The target is a KOW domain-containing protein from Caudoviricetes, possibly a single domain of it.

Target sequence: MTKFKTGDRVVVARGSNAKLGCKGEVTHYGSVQGTVFVLLDGDTPNNLRWFYEESLDLLVDTPETAPFNLCPKQLAVLEAATELSEARIKFEKALDALNNKQ

Starting antibody Fv, with heavy (HC) and light (LC) chains each numbered sequentially: VH: QVQLVQSGAEVKKPGASVKVSCKASGYTFTHYLIHWVRQAPGQGLEWMGTIRVPLGTPNYAQKFQGRVSMTRDTSTSTVYMELSSLRYEDTAVYYCARNRGNEDDEDERNETITLDYWGQGTLVTVSS VL: QSVLTQPASVSGSPGQSITISCTGTSSDNVRIQYVSWYQQHPGKAPKLMIYEDDERPSGVSSRFSGSKSGNTASLTISGLQAEDEADYYCFSELIDSGIVFGGGTKLTVL

The two are predicted to dock like this:
Amino acid sequence: MTKFKTGDRVVVARGSNAKLGCKGEVTHYGSVQGTVFVLLDGDTPNNLRWFYEESLDLLVDTPETAPFNLCPKQLAVLEAATELSEARIKFEKALDALNNKQ
Amino acid sequence: QVQLVQSGAEVKKPGASVKVSCKASGYTFTHYLIHWVRQAPGQGLEWMGTIRVPLGTPNYAQKFQGRVSMTRDTSTSTVYMELSSLRYEDTAVYYCARNRGNEDDEDERNETITLDYWGQGTLVTVSS
Amino acid sequence: QSVLTQPASVSGSPGQSITISCTGTSSDNVRIQYVSWYQQHPGKAPKLMIYEDDERPSGVSSRFSGSKSGNTASLTISGLQAEDEADYYCFSELIDSGIVFGGGTKLTVL
């Protein structure tokens, strides 16, 4: 008897640093024993990732999949990219000011 | 710097067994799955199975169930594939390959099935 | 034979682009998961060229690209060179068939 069934809402609770805290929906078990394919929130329906059963916890009382529910590390990367972009703009403005001084 | 170095070529008679070794270096051995793939002369690649290195848990292609055994020794960073009841059609080059993963994870990475580094291959000839 | 169907051979001239297809079986329940592509020169171990349908590992030329639409993955090689002459294999997991390689495609550069 398998730990999960198709449609179960899950969270990556351990075993994956890059995907830790990501939520998704179980689709099916993989060919490697004990592996589970999950459609992570924000992924396209044809882009499944697999996890070991022990890496996943069941989410009870969780509503349907939210298409734009970014994983914690994705959110961190987006924030860092924004900061990098802002720093580049600040540098370019400073360079322009220097060149206009005479 | 990632290397998978396999044991040398073998010649076996039908009905015998062969055990091929694959020594890993240049990465954290327990963080990655290892797969075994074979290729008969002039033929394509055939997936045989995989092993979860930390637990030693194998998963075999159905074709090889009952004839193949995959094991590992974490103290030497080595995986083994043993194929028994050899037939002439088992003549092939046998490869070990690492599944792409994340070095920073505490356990073997949950990844897509992707073979990023390969051993040099071991020719096994089954001949009378 | 393999449930991932590739053409047995393809050919092209230097500088041209070619595409190698990889199609899952016609079963309604069979979907190709993430596909990876491997190049193999005679007597050598395979080399990973594309993973996760369209990602290129470090050190692989940008002339190699991958895509997937429906149940068919494609490897495209642009600016064809003599060194690209090799066998090419797709690799994926299928719901009904498990983990499998495609039958392989021999690329000849004329």
């Amino acid at each position: 008897m398998t730990k999960f069934k198709t449609g179960d809402r899950v969270v990556v609770a351990r075993g994956s640093n890059a995907k830790l805290g990501c939520k998704g929906e179980v689709t099916h078990y993989g060919s490697v024993q004990g592996t589970v394919f999950v459609l992570l929130d924000g992924d396209t329906p044809n882009n499944l990732r697999w996890f070991y059963e022990e890496s996943l916890d069941l989410l009870v009382d969780t509503p349907e999949t939210a298409p734009f529910n970014l994983c914690p590390k994705q959110l961190a990367v987006l924030e860092a990219a924004t900061e990098l972009s802002e720093a580049r703009i600040k540098f370019e403005k400073a360079l322009d000011a220097l060149n206009n001084k005479q | 710097q990632v290397q998978l170095v396999q044991s040398g070529a073998e010649v076996k008679k039908p009905g015998a067994s062969v055990k091929v070794s694959c020594k890993a270096s240049g990465y954290t051995f327990t963080h990655y799955l290892i797969h075994w793939v074979r290729q008969a002369p002039g033929q394509g690649l055939e997936w045989m199975g995989t092993i979860r290195v930390p637990l030693g848990t194998p998963n075999y292609a159905q074709k090889f169930q009952g004839r193949v055994s995959m094991t590992r020794d974490t103290s030497t960073s080595t995986v083994y594939m043993e194929l028994s009841s050899l037939r002439y059609e088992d003549t092939a080059v046998y490869y070990c390959a690492r599944n792409r993963g994340n070095e920073d994870d505490e356990d073997e990475r949950n990844e897509t099935i992707t073979l990023d580094y390969w051993g040099q291959g071991t020719l096994v000839t089954v001949s009378s | 034979q393999s449930v991932l169907t590739q053409p047995a051979s393809v050919s092209g001239s230097p500088g041209q682009s070619i595409t190698i297809s990889c199609t899952g079986t016609s079963s309604d329940n069979v979907r190709i998961q993430y596909v990876s592509w491997y190049q193999q020169h005679p007597g050598k171990a395979p080399k990973l060229m594309i993973y996760e349908d369209d990602e290129r590992p470090s050190g692989v030329s940008s002339r190699f690209s991958g895509s997937k639409s429906g149940n068919t993955a494609s490897l495209t090689i642009s600016g064809l060179q003599a060194e690209d002459e090799a066998d090419y294999y797709c690799f994926s997991e299928l719901i009904d068939s498990g983990i499998v390689f495609g039958g392989g495609t021999k690329l000849t550069v004329l």

All the structures and binding effects here are computed predictions, not measurements.

We begin with HC R52N/N59D. HC R52, in CDR-H2, packs and hydrogen-bonds with target Y52 and forms a salt bridge with target E54, while HC N59 lies against target V32 and Q33 and bonds to the S31 backbone. In this variant, predicted recognition of the target is intact. The new HC N52 only grazes target Y52, but HC D59 hydrogen-bonds to the backbone and side chain of target Q33, which also gains a bond from the HC P58 backbone. These bonds may offset the lost salt bridge. The starting sequence remains the working design.

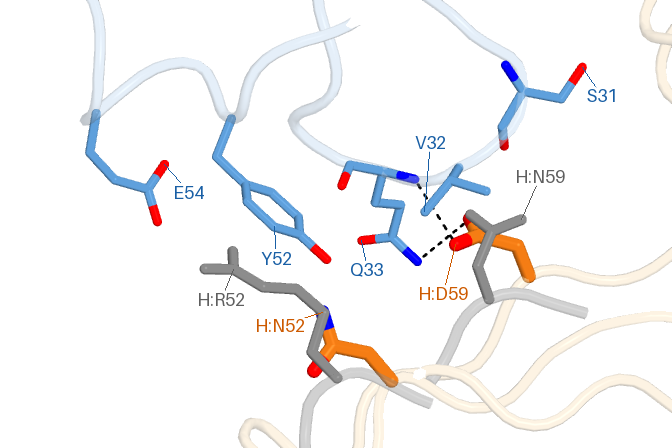
HC R52N/N59D with target S31, V32, Q33, Y52 and E54, showing old side chains in gray, new ones in orange and target residues in blue. Only one of the repeated predictions is pictured each time, with dashes for its possible hydrogen bonds; only those that persist from model to model count as bonds in the text.

HC R52F with LC Q33M changes the same arginine, along with a CDR-L1 glutamine that rests on target F37. Predicted affinity is greatly diminished versus the working design. No reliable pose emerges, so there are no new contacts to read. Both mutations exchange a polar side chain for a hydrophobic one, and either could be responsible.

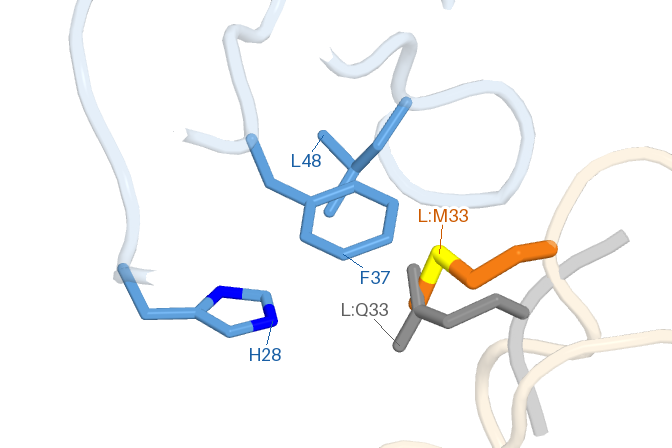
LC Q33M with target H28, F37 and L48.

HC P54K with LC Y34F pairs a CDR-H2 proline that has no steady target contact with a CDR-L1 tyrosine lying against target N47 and L48. Computed affinity is higher, and this becomes the working design. HC K54 makes no steady contact either, whereas LC F34 keeps the tyrosine's partners and adds target R49. Dropping the hydroxyl may let the ring settle more closely, though replacing the proline could also help by changing the loop.

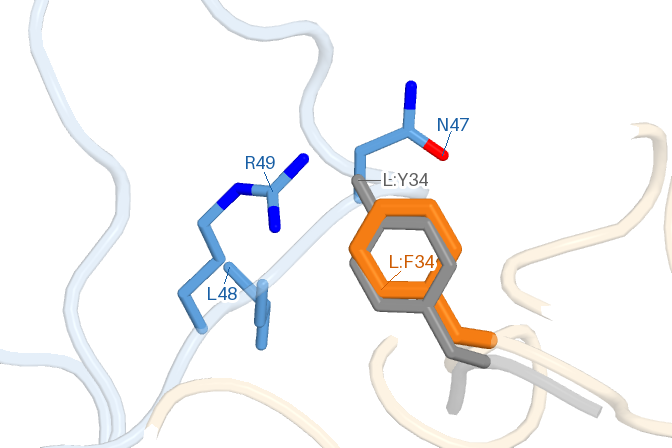
LC Y34F with target N47, L48 and R49.

In HC N59I/E111F, the asparagine being replaced packs on target V32 and Q33 and now bonds to the Q33 backbone. HC E111, in CDR-H3, touches target K19, forms a salt bridge with R49 and pairs backbone to backbone with W50. The models flag this variant as probably far looser, and cannot place it with confidence. Losing the amide or the acid is a plausible cause, since neither replacement offers side-chain hydrogen bonds or charge.

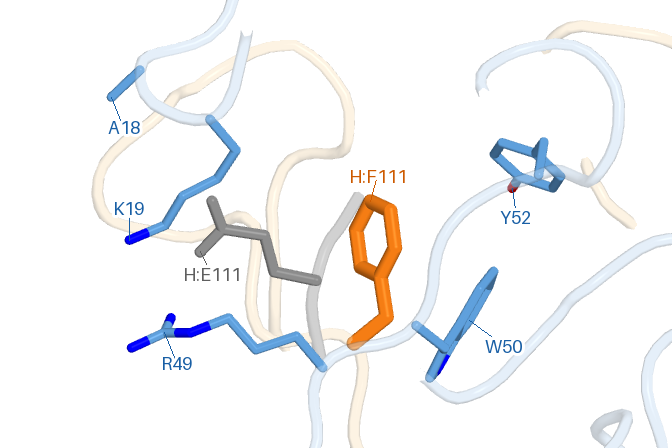
HC E111F with target A18, K19, R49, W50 and Y52.

HC R52E/D107S reverses the charge of the arginine that meets target Y52 and E54, and changes a CDR-H3 aspartate with no steady contact. Predicted affinity sinks far below that of the working design, and no dependable pose is found. I suspect the glutamate, which would face target E54 with a like charge.

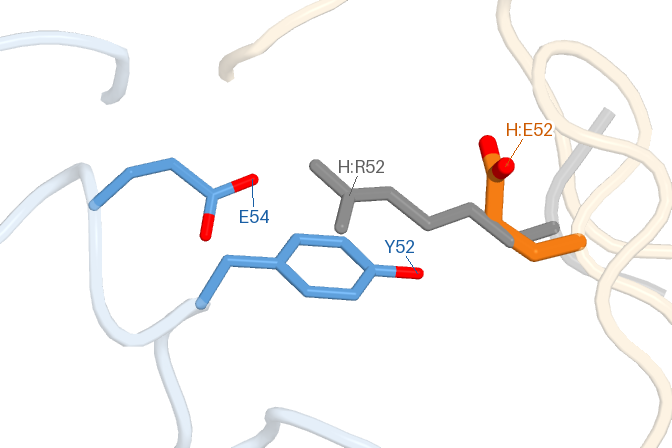
HC R52E with target Y52 and E54.

HC N99D with LC V30A alters a CDR-H3 asparagine that just brushes target W50 and a CDR-L1 valine with no steady target contact. Modelled binding is reduced. Neither new residue engages the target consistently, yet contacts shift elsewhere: HC D105 lets go of target S16 and N17, and HC E103 replaces HC E108 against target Y52. The old residues may help shape their loops, although the contacts give no direct explanation.

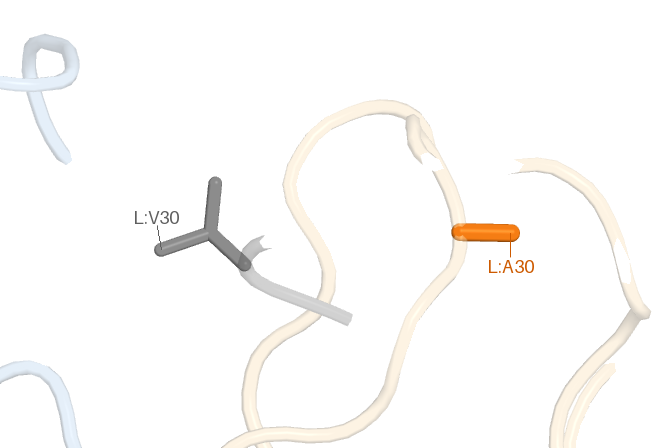
LC V30A, with the old binder laid onto the new pose and no target residue near enough to draw.

HC R52S with LC I95F changes the arginine at target Y52 and E54 together with a CDR-L3 isoleucine that rests on target H28. Predicted recognition of the target is much poorer, with no trustworthy pose. Serine is too short to reproduce the arginine's contacts, and no obvious compensation comes with it, but the bulkier phenylalanine could also be at fault.

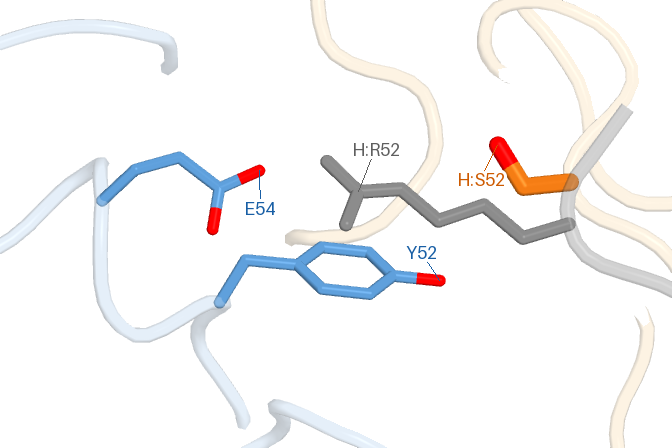
HC R52S with target Y52 and E54.

HC T57E replaces a CDR-H2 threonine that only skims target Q33. Predicted affinity is retained, and the working design stays as it is. The glutamate skims Q33 just as lightly, which suggests an edge position with room for a longer, charged side chain but little to offer it.

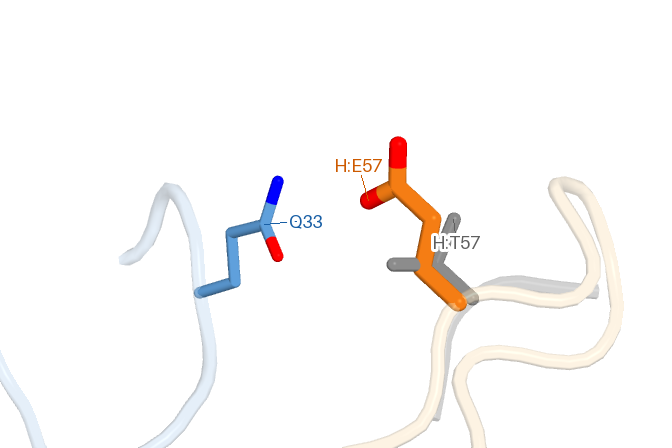
HC T57E with target Q33.

HC L33W/N110S changes two residues that lie against target W50, one in CDR-H1 and one in CDR-H3, with HC N110 also touching target Y52. Computed affinity is far lower. HC W33 reaches target V32 and Y52, hydrogen-bonding to the latter, but leaves W50, while HC S110 keeps W50 and loses Y52. HC D105 and E108 lose contacts too. The large indole may displace CDR-H3, or the serine may support that loop less well.

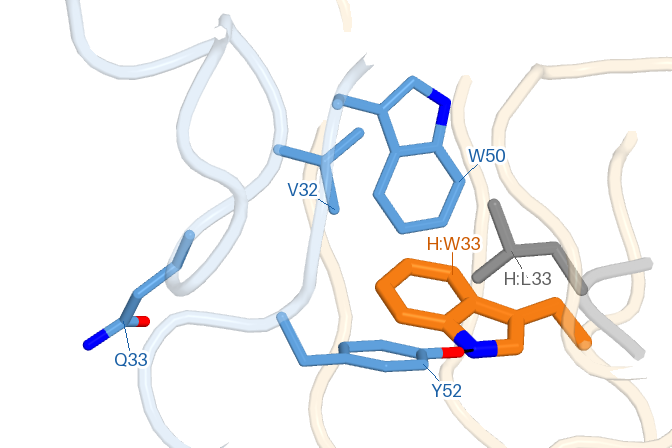
HC L33W with target V32, Q33, W50 and Y52.

HC D107S alone changes the CDR-H3 aspartate that has no steady partner. It comes out as probably indistinguishable from the working design in predicted binding, and is not carried forward. The serine makes only glancing contact with target G15 and S16. Because this mutation is tolerated, the large loss with HC R52E/D107S most likely comes from R52E.

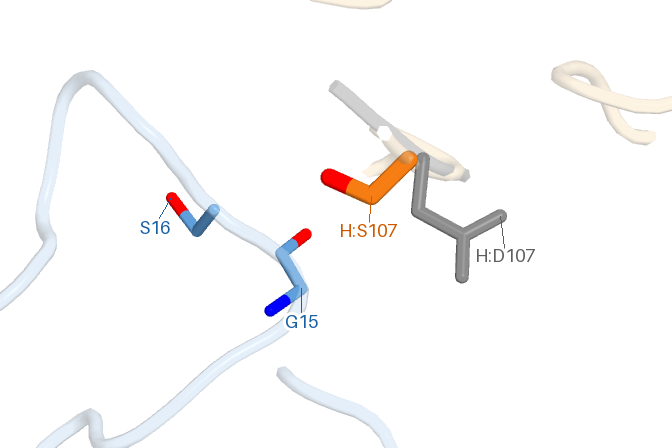
HC D107S with target G15 and S16.

LC Q33N shortens a CDR-L1 glutamine that now packs on target L48. Predicted affinity rises above that of the working design, which takes on the mutation. The asparagine keeps the packing and adds a hydrogen bond to the L48 backbone, while framework residue LC K68 gains one to target N47. With one methylene fewer, the amide seems to sit at a better distance from the target's main chain.

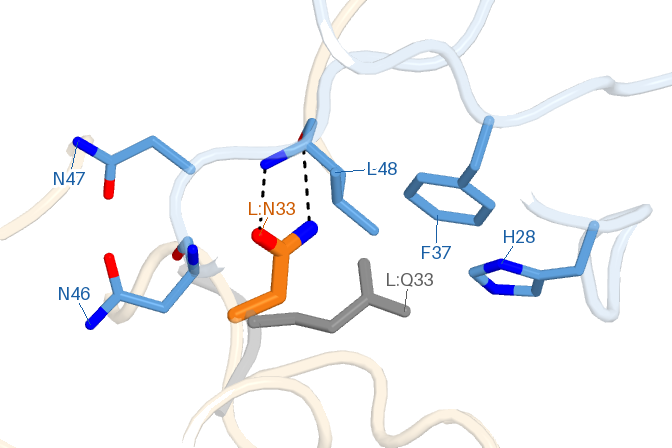
LC Q33N with target H28, F37, N46, N47 and L48.

HC D107N/I113L makes two conservative changes in CDR-H3, where the aspartate now rests on target G15 and the isoleucine on target W50. Binding is expected to be reduced. HC N107 has no steady contact, and HC L113 scarcely reaches W50. Since position 107 has already tolerated losing its charge, I lean toward the leucine, whose different branching may fit the indole less well, but it is not tested alone.

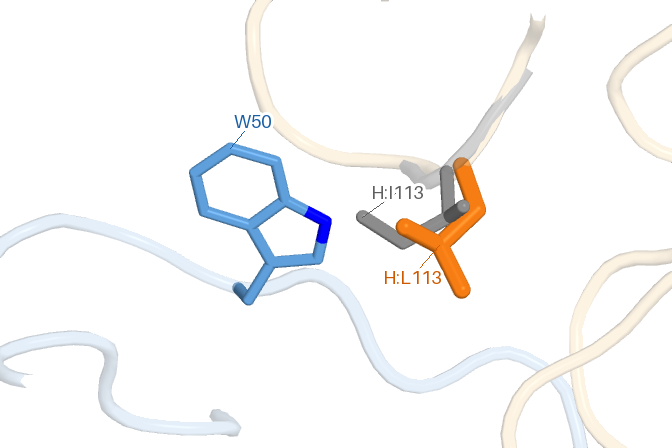
HC I113L with target W50.

LC N33L/E93M replaces the asparagine bonded to the target L48 backbone and a CDR-L3 glutamate that packs on target F37 and hydrogen-bonds to the backbone and side chain of S31. Predicted recognition is much poorer, and the complex cannot be modelled with confidence. Leucine and methionine roughly preserve size but cannot reproduce those hydrogen bonds, so polarity probably matters at one or both sites.

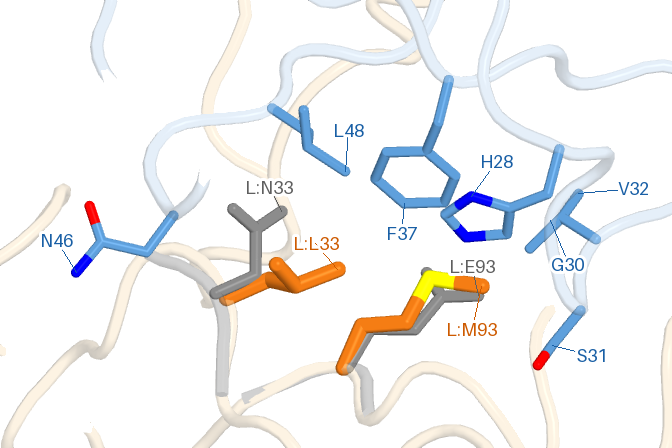
LC N33L/E93M laid onto the earlier design's pose, with target H28, S31, F37 and L48.

HC D107Y/R109S changes the aspartate on target G15 and a nearby CDR-H3 arginine that by now has no steady contact. Predicted affinity improves, making this the working design. HC Y107 lies on target G15, HC S109 packs on target S16, and HC E111 gains a salt bridge with target K19. A glycine leaves exposed backbone for a flat ring to cover, and a small serine may let the loop approach more closely, but the credit belongs to the pair.

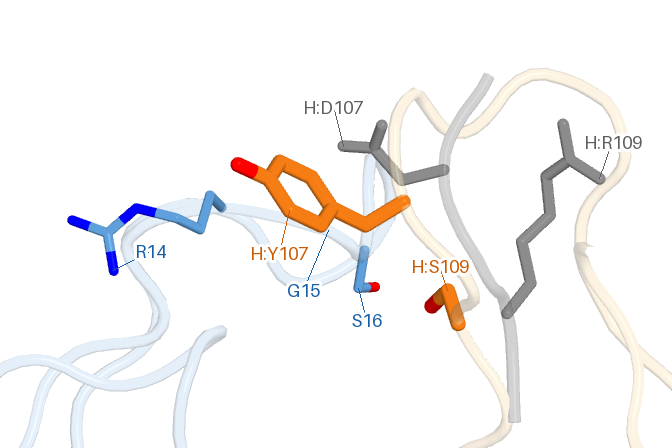
HC D107Y/R109S with target R14, G15 and S16.

HC N102D/I113F alters a CDR-H3 asparagine that lightly touches target N17, plus the isoleucine on target W50. Computed affinity is similar, so the working design is unchanged. HC D102 packs on target N17, and HC F113 spans target V32, F37 and W50. However, HC T57 slips off target Q33 and LC I95 loses its bond to H28 and its packing on L48, so gains and losses may cancel.

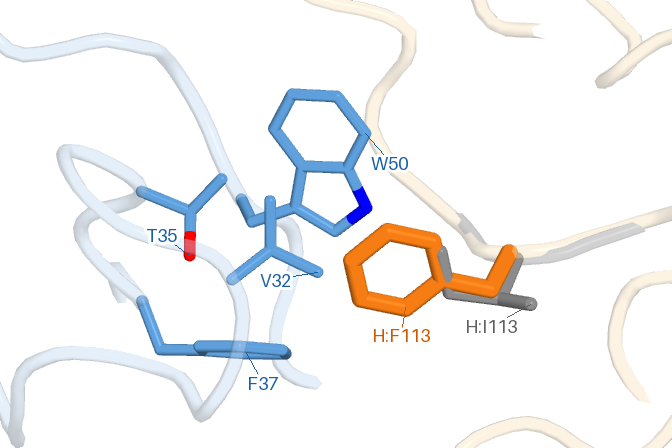
HC I113F with target V32, T35, F37 and W50.

HC R52H with LC N33Y removes both the arginine at target Y52 and E54 and the asparagine bonded to the target L48 backbone. The prediction flags this pair as probably far looser, without a credible pose. Histidine is shorter than arginine and mostly neutral, while tyrosine may be too large for the asparagine's niche. Either could account for the result.

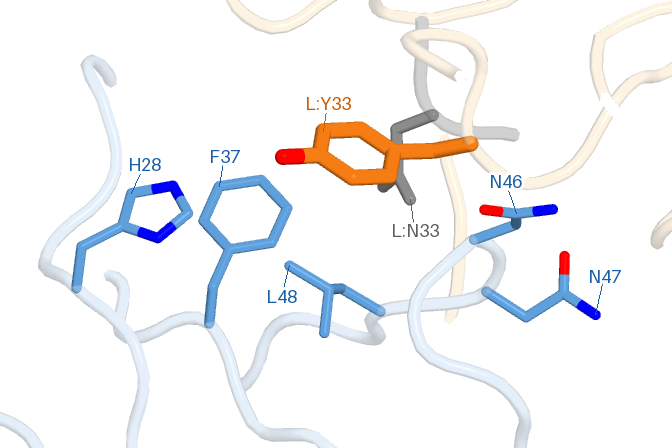
LC N33Y with target H28, F37, N46, N47 and L48.

HC N59P with LC E93I changes the asparagine that packs on target V32 and Q33 and bonds to the Q33 backbone, and the glutamate that lies on target F37 and now bonds to W50 and the S31 backbone. Modelled affinity falls far below that of the working design. HC P59 keeps only target V32, and LC I93 packs on target F37 and W50 without hydrogen bonds. The salt bridge from HC E111 to target K19 also goes. Packing alone appears a poor substitute for these polar contacts, and proline may additionally strain the backbone.

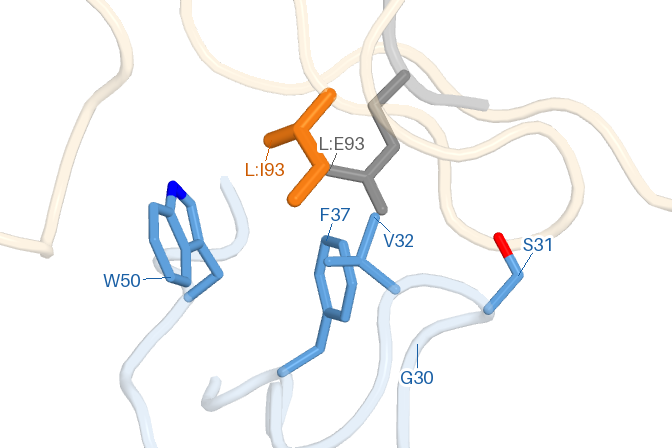
LC E93I with target G30, S31, V32, F37 and W50.

HC I113F alone enlarges the isoleucine on target W50. Predicted binding is essentially unchanged, and the isoleucine stays. The ring again reaches target V32, F37 and W50, and again HC T57 loses target Q33 while LC I95 loses its H28 bond and L48 packing. That trade therefore seems to come from the phenylalanine, with HC N102D adding little in the earlier pair.

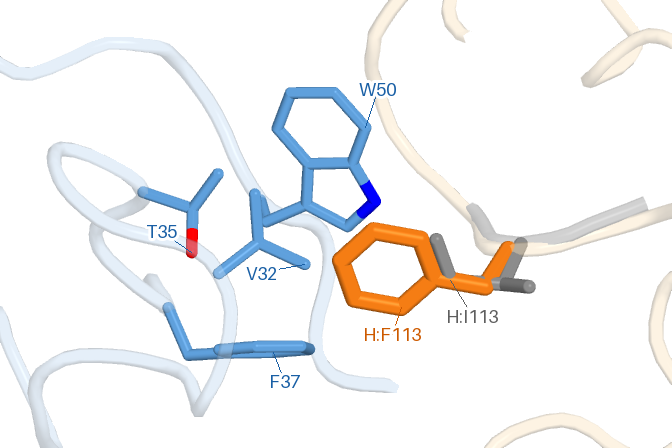
HC I113F with target V32, T35, F37 and W50.

The best design carries HC P54K/D107Y/R109S and LC Q33N/Y34F. It is predicted to bind far better than the starting antibody, with moderate confidence in the modelled interface.

Final sequence: VH: QVQLVQSGAEVKKPGASVKVSCKASGYTFTHYLIHWVRQAPGQGLEWMGTIRVKLGTPNYAQKFQGRVSMTRDTSTSTVYMELSSLRYEDTAVYYCARNRGNEDDEYESNETITLDYWGQGTLVTVSS VL: QSVLTQPASVSGSPGQSITISCTGTSSDNVRINFVSWYQQHPGKAPKLMIYEDDERPSGVSSRFSGSKSGNTASLTISGLQAEDEADYYCFSELIDSGIVFGGGTKLTVL

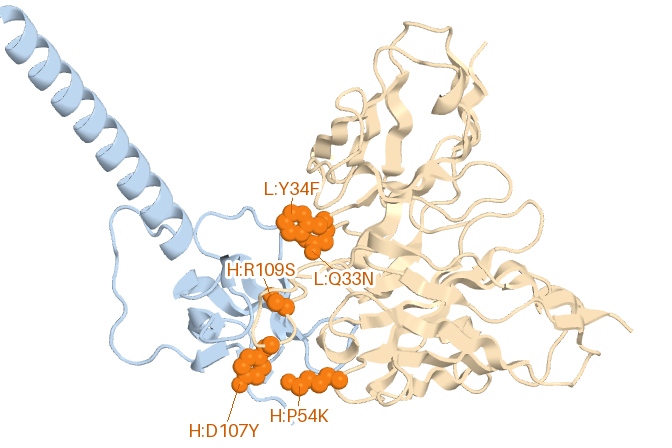
The whole final complex, with the target in pale blue, the binder in pale orange and side chains that differ from the start as orange spheres.

The predictions favor a binder that packs around target W50 and surrounds that core with well-placed polar groups. HC L33, N110 and I113 cover the indole; position 113 accepts phenylalanine without benefit, while variants with leucine there or tryptophan at HC 33 fare worse. Target K19 and R49 are met by acids, HC E111 reaching both and LC E52 reaching R49. Target Y52 and E54 suit arginine at HC 52, whose replacement is tolerated only in R52N/N59D.

The target's exposed backbone appears to want hydrogen-bonding side chains of matching length: asparagine at LC 33 for L48, asparagine or aspartate at HC 59 for Q33, and glutamate at LC 93 for S31. The models also favor phenylalanine at LC 34 against target N47 to R49, tested only alongside HC P54K, and the pairing of HC Y107 and S109 over target G15 and S16. They argue against an acid at HC 52, against hydrophobic replacements for the polar anchors, though these were always tried in pairs, and against assuming that broader contact alone raises predicted affinity.